Mutating a minibinder against Kelch-like protein 5

The target is an arthropod Kelch-like protein 5.

Target sequence: MSKRRDGVGVGVVNGCLYALGGNDSSASNPNFSRFDCVERYDPKTDTWTMVAPMSVPRSEVGVCVLGDRLMAVGGYDGQQCLTLVEAYDPHLNEWEPVAPLKTGRAGLCVAVVKNLTQ

Starting binder sequence: SDPEEEYLFPAVKRVAKELDKSAARKLLIQYFIQIAMKPNPNEKIVELAKEFMRKFFSEEEIKEVEDIVEELKQ

In silico complex, binder last:
């Protein structure tokens, strides 16, 4: 990764790794230390590439994959926990806001990941 | 059987070793769930991933992840 990303969200979709947001704990102003940027790692080329950013800077982002899209769930913006959920389409290289995930099986997966990593 | 799995798993291991422990644990859970949830999982890769996860997780935590996979398949 090109940045130190404390509390980074991570996911795997279509054979690539994605690093979402995070926090630079060494930043002089903690209100502006969080990233909205996203990096993709392609193992076939051994390269990290910046892709489209999320709509807001956040750390501790929950990640799950539904279909071919990467879901960024909630996170922390430095002041409050967010309810925002966004979906990334790797083909279009675009993020869009989506309705909050149900508490069903996909929501359970995200909740377990967050619980196990506390 | 999947050629991308030959490239992806070594990359996941390498990246996990470079991350802090919390981020590495998140990556490994996400990766394990994805490979185990495939319609026809590569059981050799699933077992290798579990073995690597023992560096970051207890046996109880790994069992919890496996239970989630089984629940998601239903």
């Amino acid at each position: 990764m090109s940045k130190r990303r404390d509390g980074v969200g991570v996911g795997v979709v279509n054979g690539c790794l994605y690093a979402l947001g995070g926090n630079d704990s060494s930043a002089s102003n903690p209100n502006f230390s969080r990233f909205d940027c996203v990096e993709r790692y392609d193992p076939k080329t051994d390269t990290w590439t910046m892709v489209a950013p999320m709509s807001v800077p956040r750390s501790e982002v929950g990640v799950c994959v539904l279909g071919d899209r990467l879901m960024a769930v909630g996170g922390y913006d430095g002041q409050q926990c967010l309810t925002l959920v966004e979906a990334y389409d790797p083909h279009l290289n675009e993020w869009e806001p989506v309705a909050p995930l149900k508490t069903g099986r996909a929501g359970l997966c995200v909740a377990v990941v967050k619980n196990l990593t506390q | 059987s999947d050629p991308e799995e030959e490239y992806l798993f070594p990359a996941v291991k390498r990246v996990a070793k470079e991350l802090d422990k919390s981020a590495a644990r998140k990556l490994l859970i996400q990766y394990f769930i994805q490979i185990a949830m495939k319609p026809n999982p590569n059981e050799k890769i699933v077992e290798l991933a579990k073995e690597f996860m023992r560096k970051f997780f207890s046996e109880e935590e790994i069992k919890e992840v496996e239970d989630i996979v089984e629940e998601l398949k239903q």

All structures and binding outcomes here are computed, not measured.

1. Q: L8F: keep or toss, going by predicted binding? A: Toss; it worsens sharply. The binder's L8, in helix 1, rests against target V12 and G15. With phenylalanine the model cannot place the binder reliably, perhaps because the ring is too bulky there.

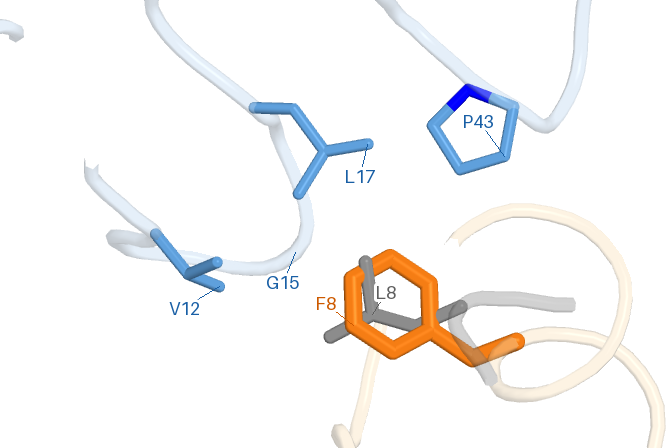
L8F near target V12, G15, L17 and P43, with the old side chain gray, the new one orange and target residues blue. Here and below, any dashes link polar atoms that lie close in one sampled model; the text counts only contacts that most of the models share.

2. Q: I only have budget for predicted improvements. Does R14V with L72R qualify? A: It doesn't; modelled binding plunges. Valine cannot reproduce R14's hydrogen bond to target Y41 or its salt bridge to D46, while L72R puts a positive charge beside target R105. No dependable complex emerges, and either mutation could be responsible.

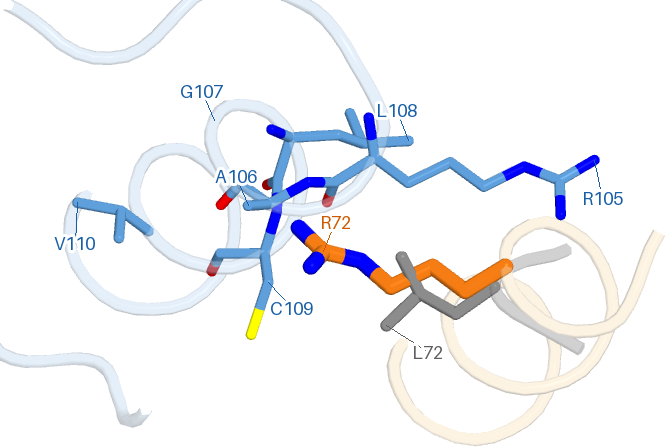
L72R, laid onto the earlier pose, near target R105, L108 and C109.

3. Q: Is the target expected to be bound less tightly after L27P? A: Yes, far less. L27 lies against the target's strand residues V10 and L17. Proline probably disrupts helix 2 as well as removing that hydrophobic contact, and the binder's placement becomes uncertain.

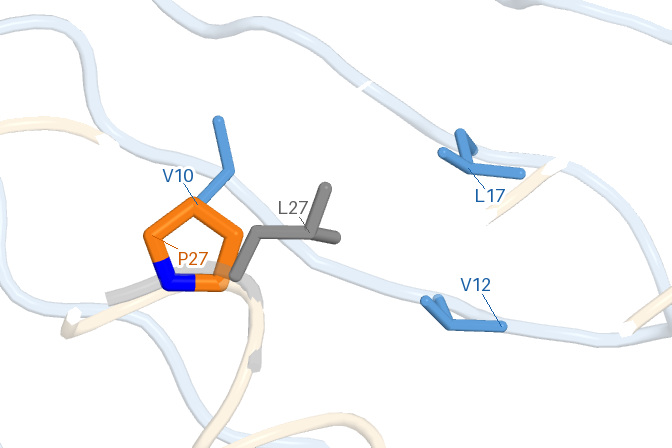
L27P, laid onto the earlier pose, near target V10, V12 and L17.

4. Q: Claim: the A11H, K26I variant is a better predicted binder than the incumbent, the best design so far. Agree or disagree? A: Disagree; it scores much worse. H11 stays against target Y41 and P43, adding a hydrogen bond to Y41. I26 still meets target V113 and T117 but gives up the salt bridge to E60. The binder's V12 and I33 lose their contacts, so the larger histidine may be shifting the fit, though neither mutation is isolated.

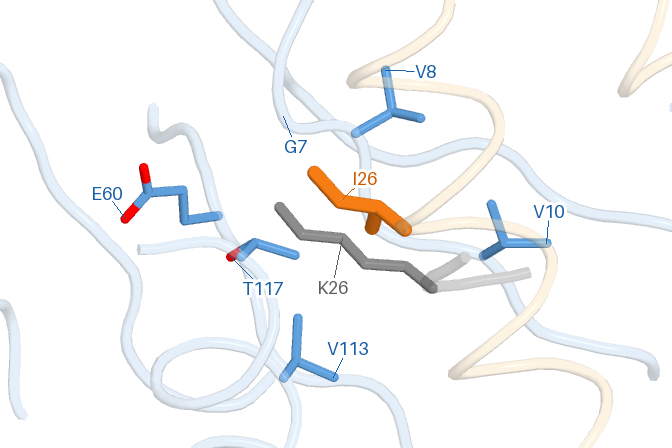
K26I near target E60, V113 and T117.

5. Q: Would the D20N, L27V variant bind less well than the incumbent in the model? A: Yes, less well. N20 removes a loop charge that sat unfavorably near target D6, but the shorter V27 reaches only target V10, losing L17. The binder's Y7, A11 and L19 also shed contacts. The poorer hydrophobic fit may outweigh any electrostatic relief.

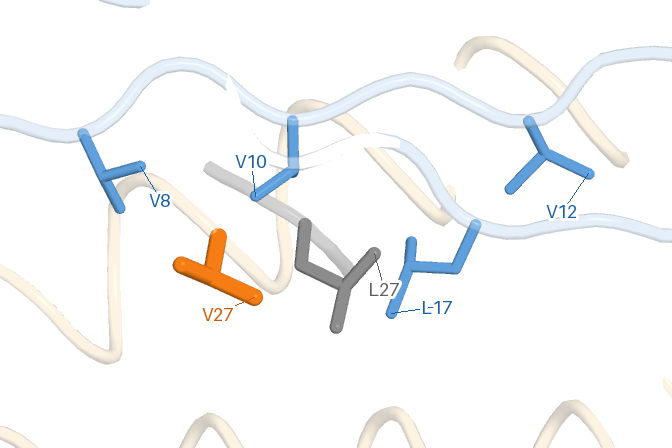
L27V near target V8, V10, V12 and L17.

6. Q: True or false: V12M with E71V weakens predicted binding. A: True, greatly. The binder's V12 touches target L17, while E71, in helix 4, only grazes target R105 and L108. Methionine might crowd the first site, but without a trustworthy complex the cause stays open.

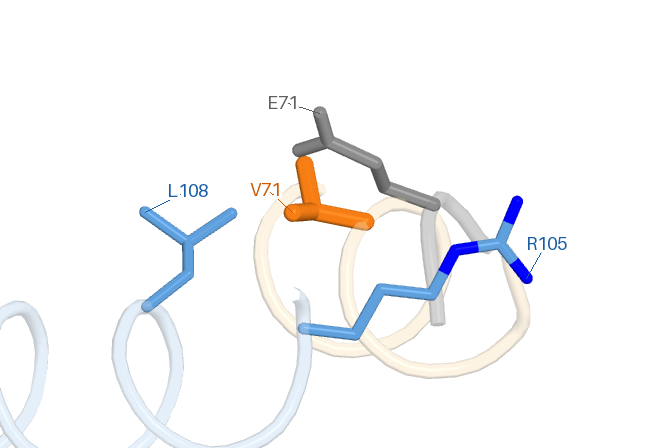
E71V, laid onto the earlier pose, near target R105 and L108.

7. Q: R14K: keep or toss, going by predicted binding? A: Keep; it improves, and this variant becomes the incumbent. Lysine only brushes target Y41 and D46, where arginine bonded to both. The binder's D20 no longer sits close to target D6, which may help, but L19 and I33 lose contacts too. The contacts do not clearly explain the gain.

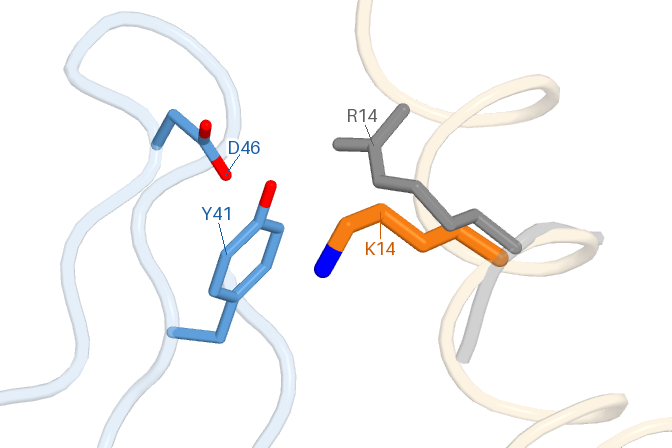
R14K near target Y41 and D46.

8. Q: My budget covers only predicted gains. Does D20E with A23K qualify? A: It doesn't; computed binding falls steeply. D20 has no stable partner in the incumbent, and A23, in helix 2, skims target V8 and V10. Longer charged side chains may not fit here, but the model finds no convincing arrangement to confirm that.

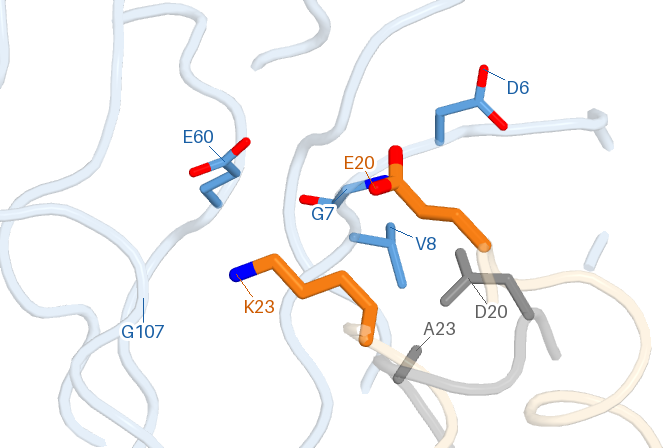
D20E and A23K near target D6, G7, V8 and E60.

9. Q: Is the target expected to be bound less tightly after A23D? A: Yes, less tightly. Aspartate makes fuller contact with target V8, but gains no hydrogen bond, and the binder's D20 again approaches target D6. Additional negative charge near that acidic loop residue is a plausible cost.

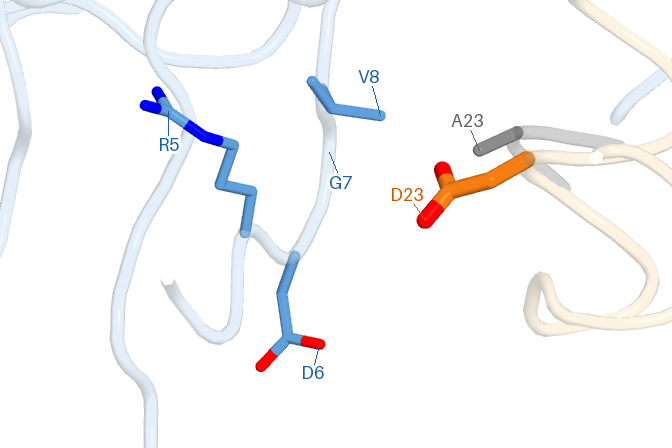
A23D near target R5, D6, G7 and V8.

10. Q: Claim: the K26R, L27F variant is a better predicted binder than the incumbent. Agree or disagree? A: Agree, and both mutations carry forward. R26 keeps the salt bridge to target E60, reaches V113 and hydrogen-bonds to V8's backbone. F27 extends leucine's coverage of target V10 and L17 to V12, which the binder's Y31 now touches too. The ring seems to suit this hydrophobic patch, although either mutation could contribute.

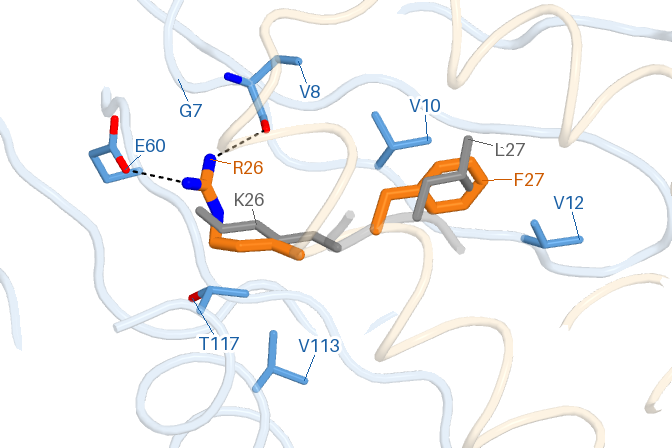
K26R and L27F near target V8, V10, V12, E60 and V113.

11. Q: Would the K14P, L19I variant bind less well than the incumbent in the model? A: Yes, far less well. K14 lies loosely by target Y41 and D46, and the loop residue L19 leans on target V10. The complex becomes unreliable. Proline may break helix 1, but isoleucine's different branching could also matter.

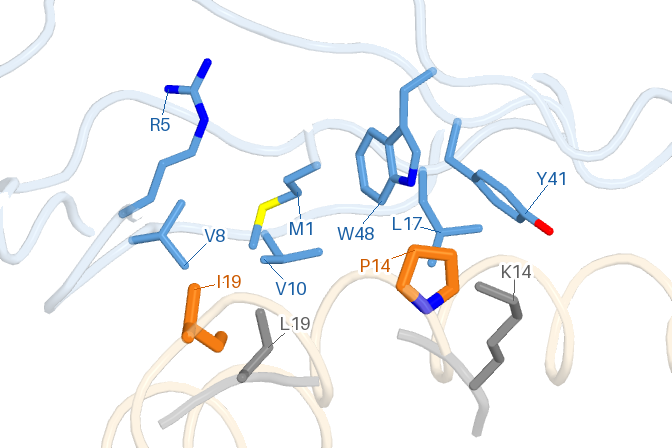
K14P and L19I, laid onto the earlier pose, near target V10, L17 and Y41.

12. Q: True or false: R26G weakens predicted binding. A: False; it barely shifts, and the incumbent keeps R26. Glycine gives up the bonds to target E60 and V8 and only grazes T117. Meanwhile, the binder's K14 pairs with target D46, A23 meets target V8, and F27 reaches target G11. These adjustments may compensate, suggesting that arginine's contacts are dispensable.

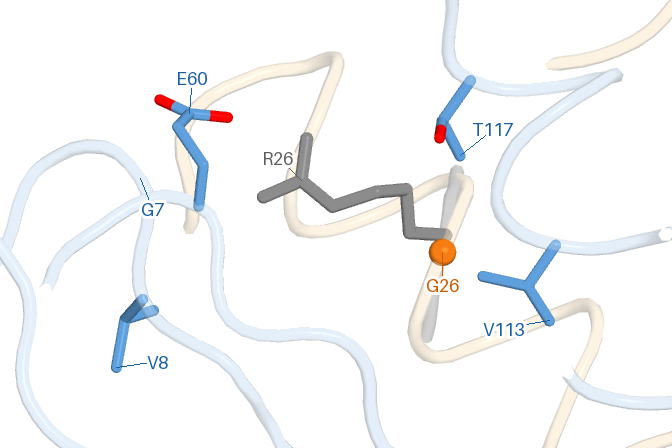
R26G near target V8, E60, V113 and T117.

13. Q: A11I with I29L: keep or toss, going by predicted binding? A: Toss; it drops heavily. I11 adds target L17 to alanine's partners, Y41 and P43, but the binder's V15 loses target W48 and F27 loses L17. L29 lets go of the target's helical V113 and L116. Bulk at position 11 may wedge the surfaces apart, though the loss at 29 could matter as much.

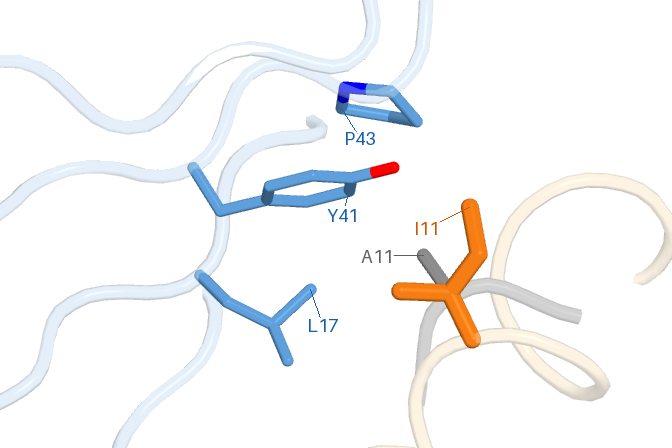
A11I near target L17, Y41 and P43.

14. Q: I can fund only predicted improvements. Does L8Y with F27W qualify? A: It doesn't; modelled binding goes far down, with no settled placement. Both mutations enlarge residues flanking target V12. Tyrosine may crowd position 8 as phenylalanine seemed to, so tryptophan cannot be judged separately.

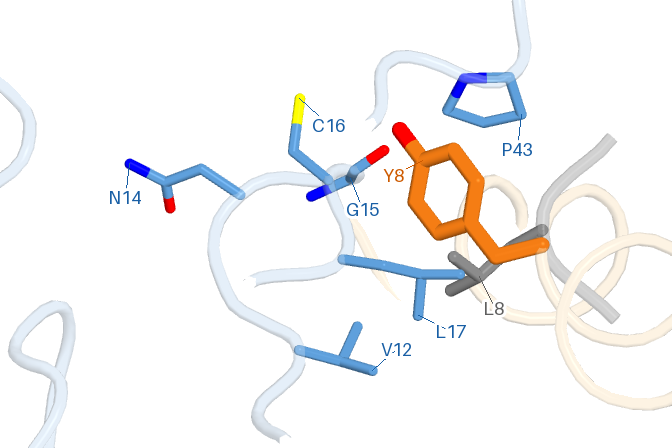
L8Y near target V12, G15, L17 and P43.

15. Q: Is the target expected to be bound less tightly after A11G with A23D? A: No, more tightly, and both join the incumbent. The binder's G11 only skims target Y41 and P43, but its neighbors engage: V12 with target L17, K14 with D46, and V15 with Y41. D23 nestles against target G7 and V8, hydrogen-bonding to G7's backbone in place of D20. Glycine may let helix 1 settle closer. A23D alone hurt an earlier design, so its effect may depend on context, or glycine may outweigh it.

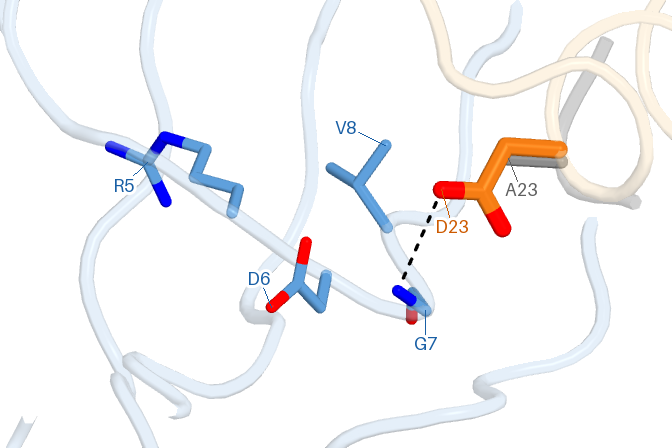
A23D near target R5, D6, G7 and V8.

16. Q: Claim: the Q34Y variant is a better predicted binder than the incumbent. Agree or disagree? A: Disagree; it scores worse. Tyrosine, in helix 2, touches target V12, V13 and V65 but forfeits glutamine's hydrogen bond to V12's backbone. That bond appears more valuable than the added surface.

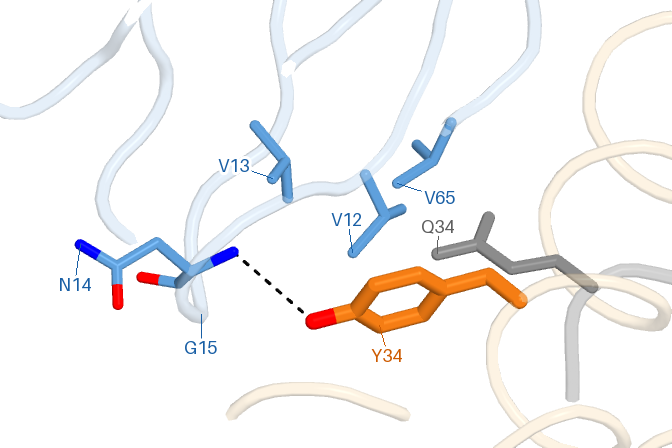
Q34Y near target V12, V13 and V65.

The best design carries A11G, R14K, A23D, K26R and L27F. It is predicted to bind far better than the starting design, with a confidently modelled interface.

Final binder sequence: SDPEEEYLFPGVKKVAKELDKSDARRFLIQYFIQIAMKPNPNEKIVELAKEFMRKFFSEEEIKEVEDIVEELKQ

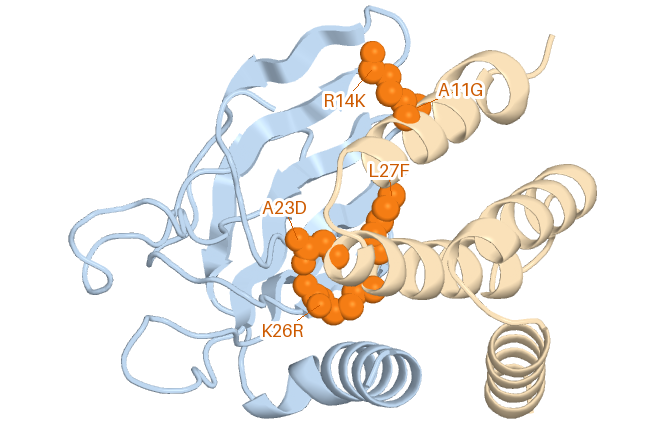
The final complex, with the target pale blue, the binder pale orange and side chains that differ from the start as orange spheres.

The predictions favor covering the target's V10, V12, L17 and W48 with well-fitted hydrophobic side chains: leucine at binder position 8, valines at 12 and 15, and phenylalanine at 27. They also favor a small residue at 11, lysine at 14 near target D46, and glutamine at 34 for its backbone hydrogen bond. Binder I29 and I68 cover the target's helical surface around V113 and L116. Position 26 tolerates even glycine, while aspartate at 23 appears useful only in some settings, if at all.

The computed results argue against prolines in the contacting helices and aromatic rings at 8 or 34. Less certainly, since those mutations came in pairs, they discourage bulk at 11 and a smaller side chain at 27.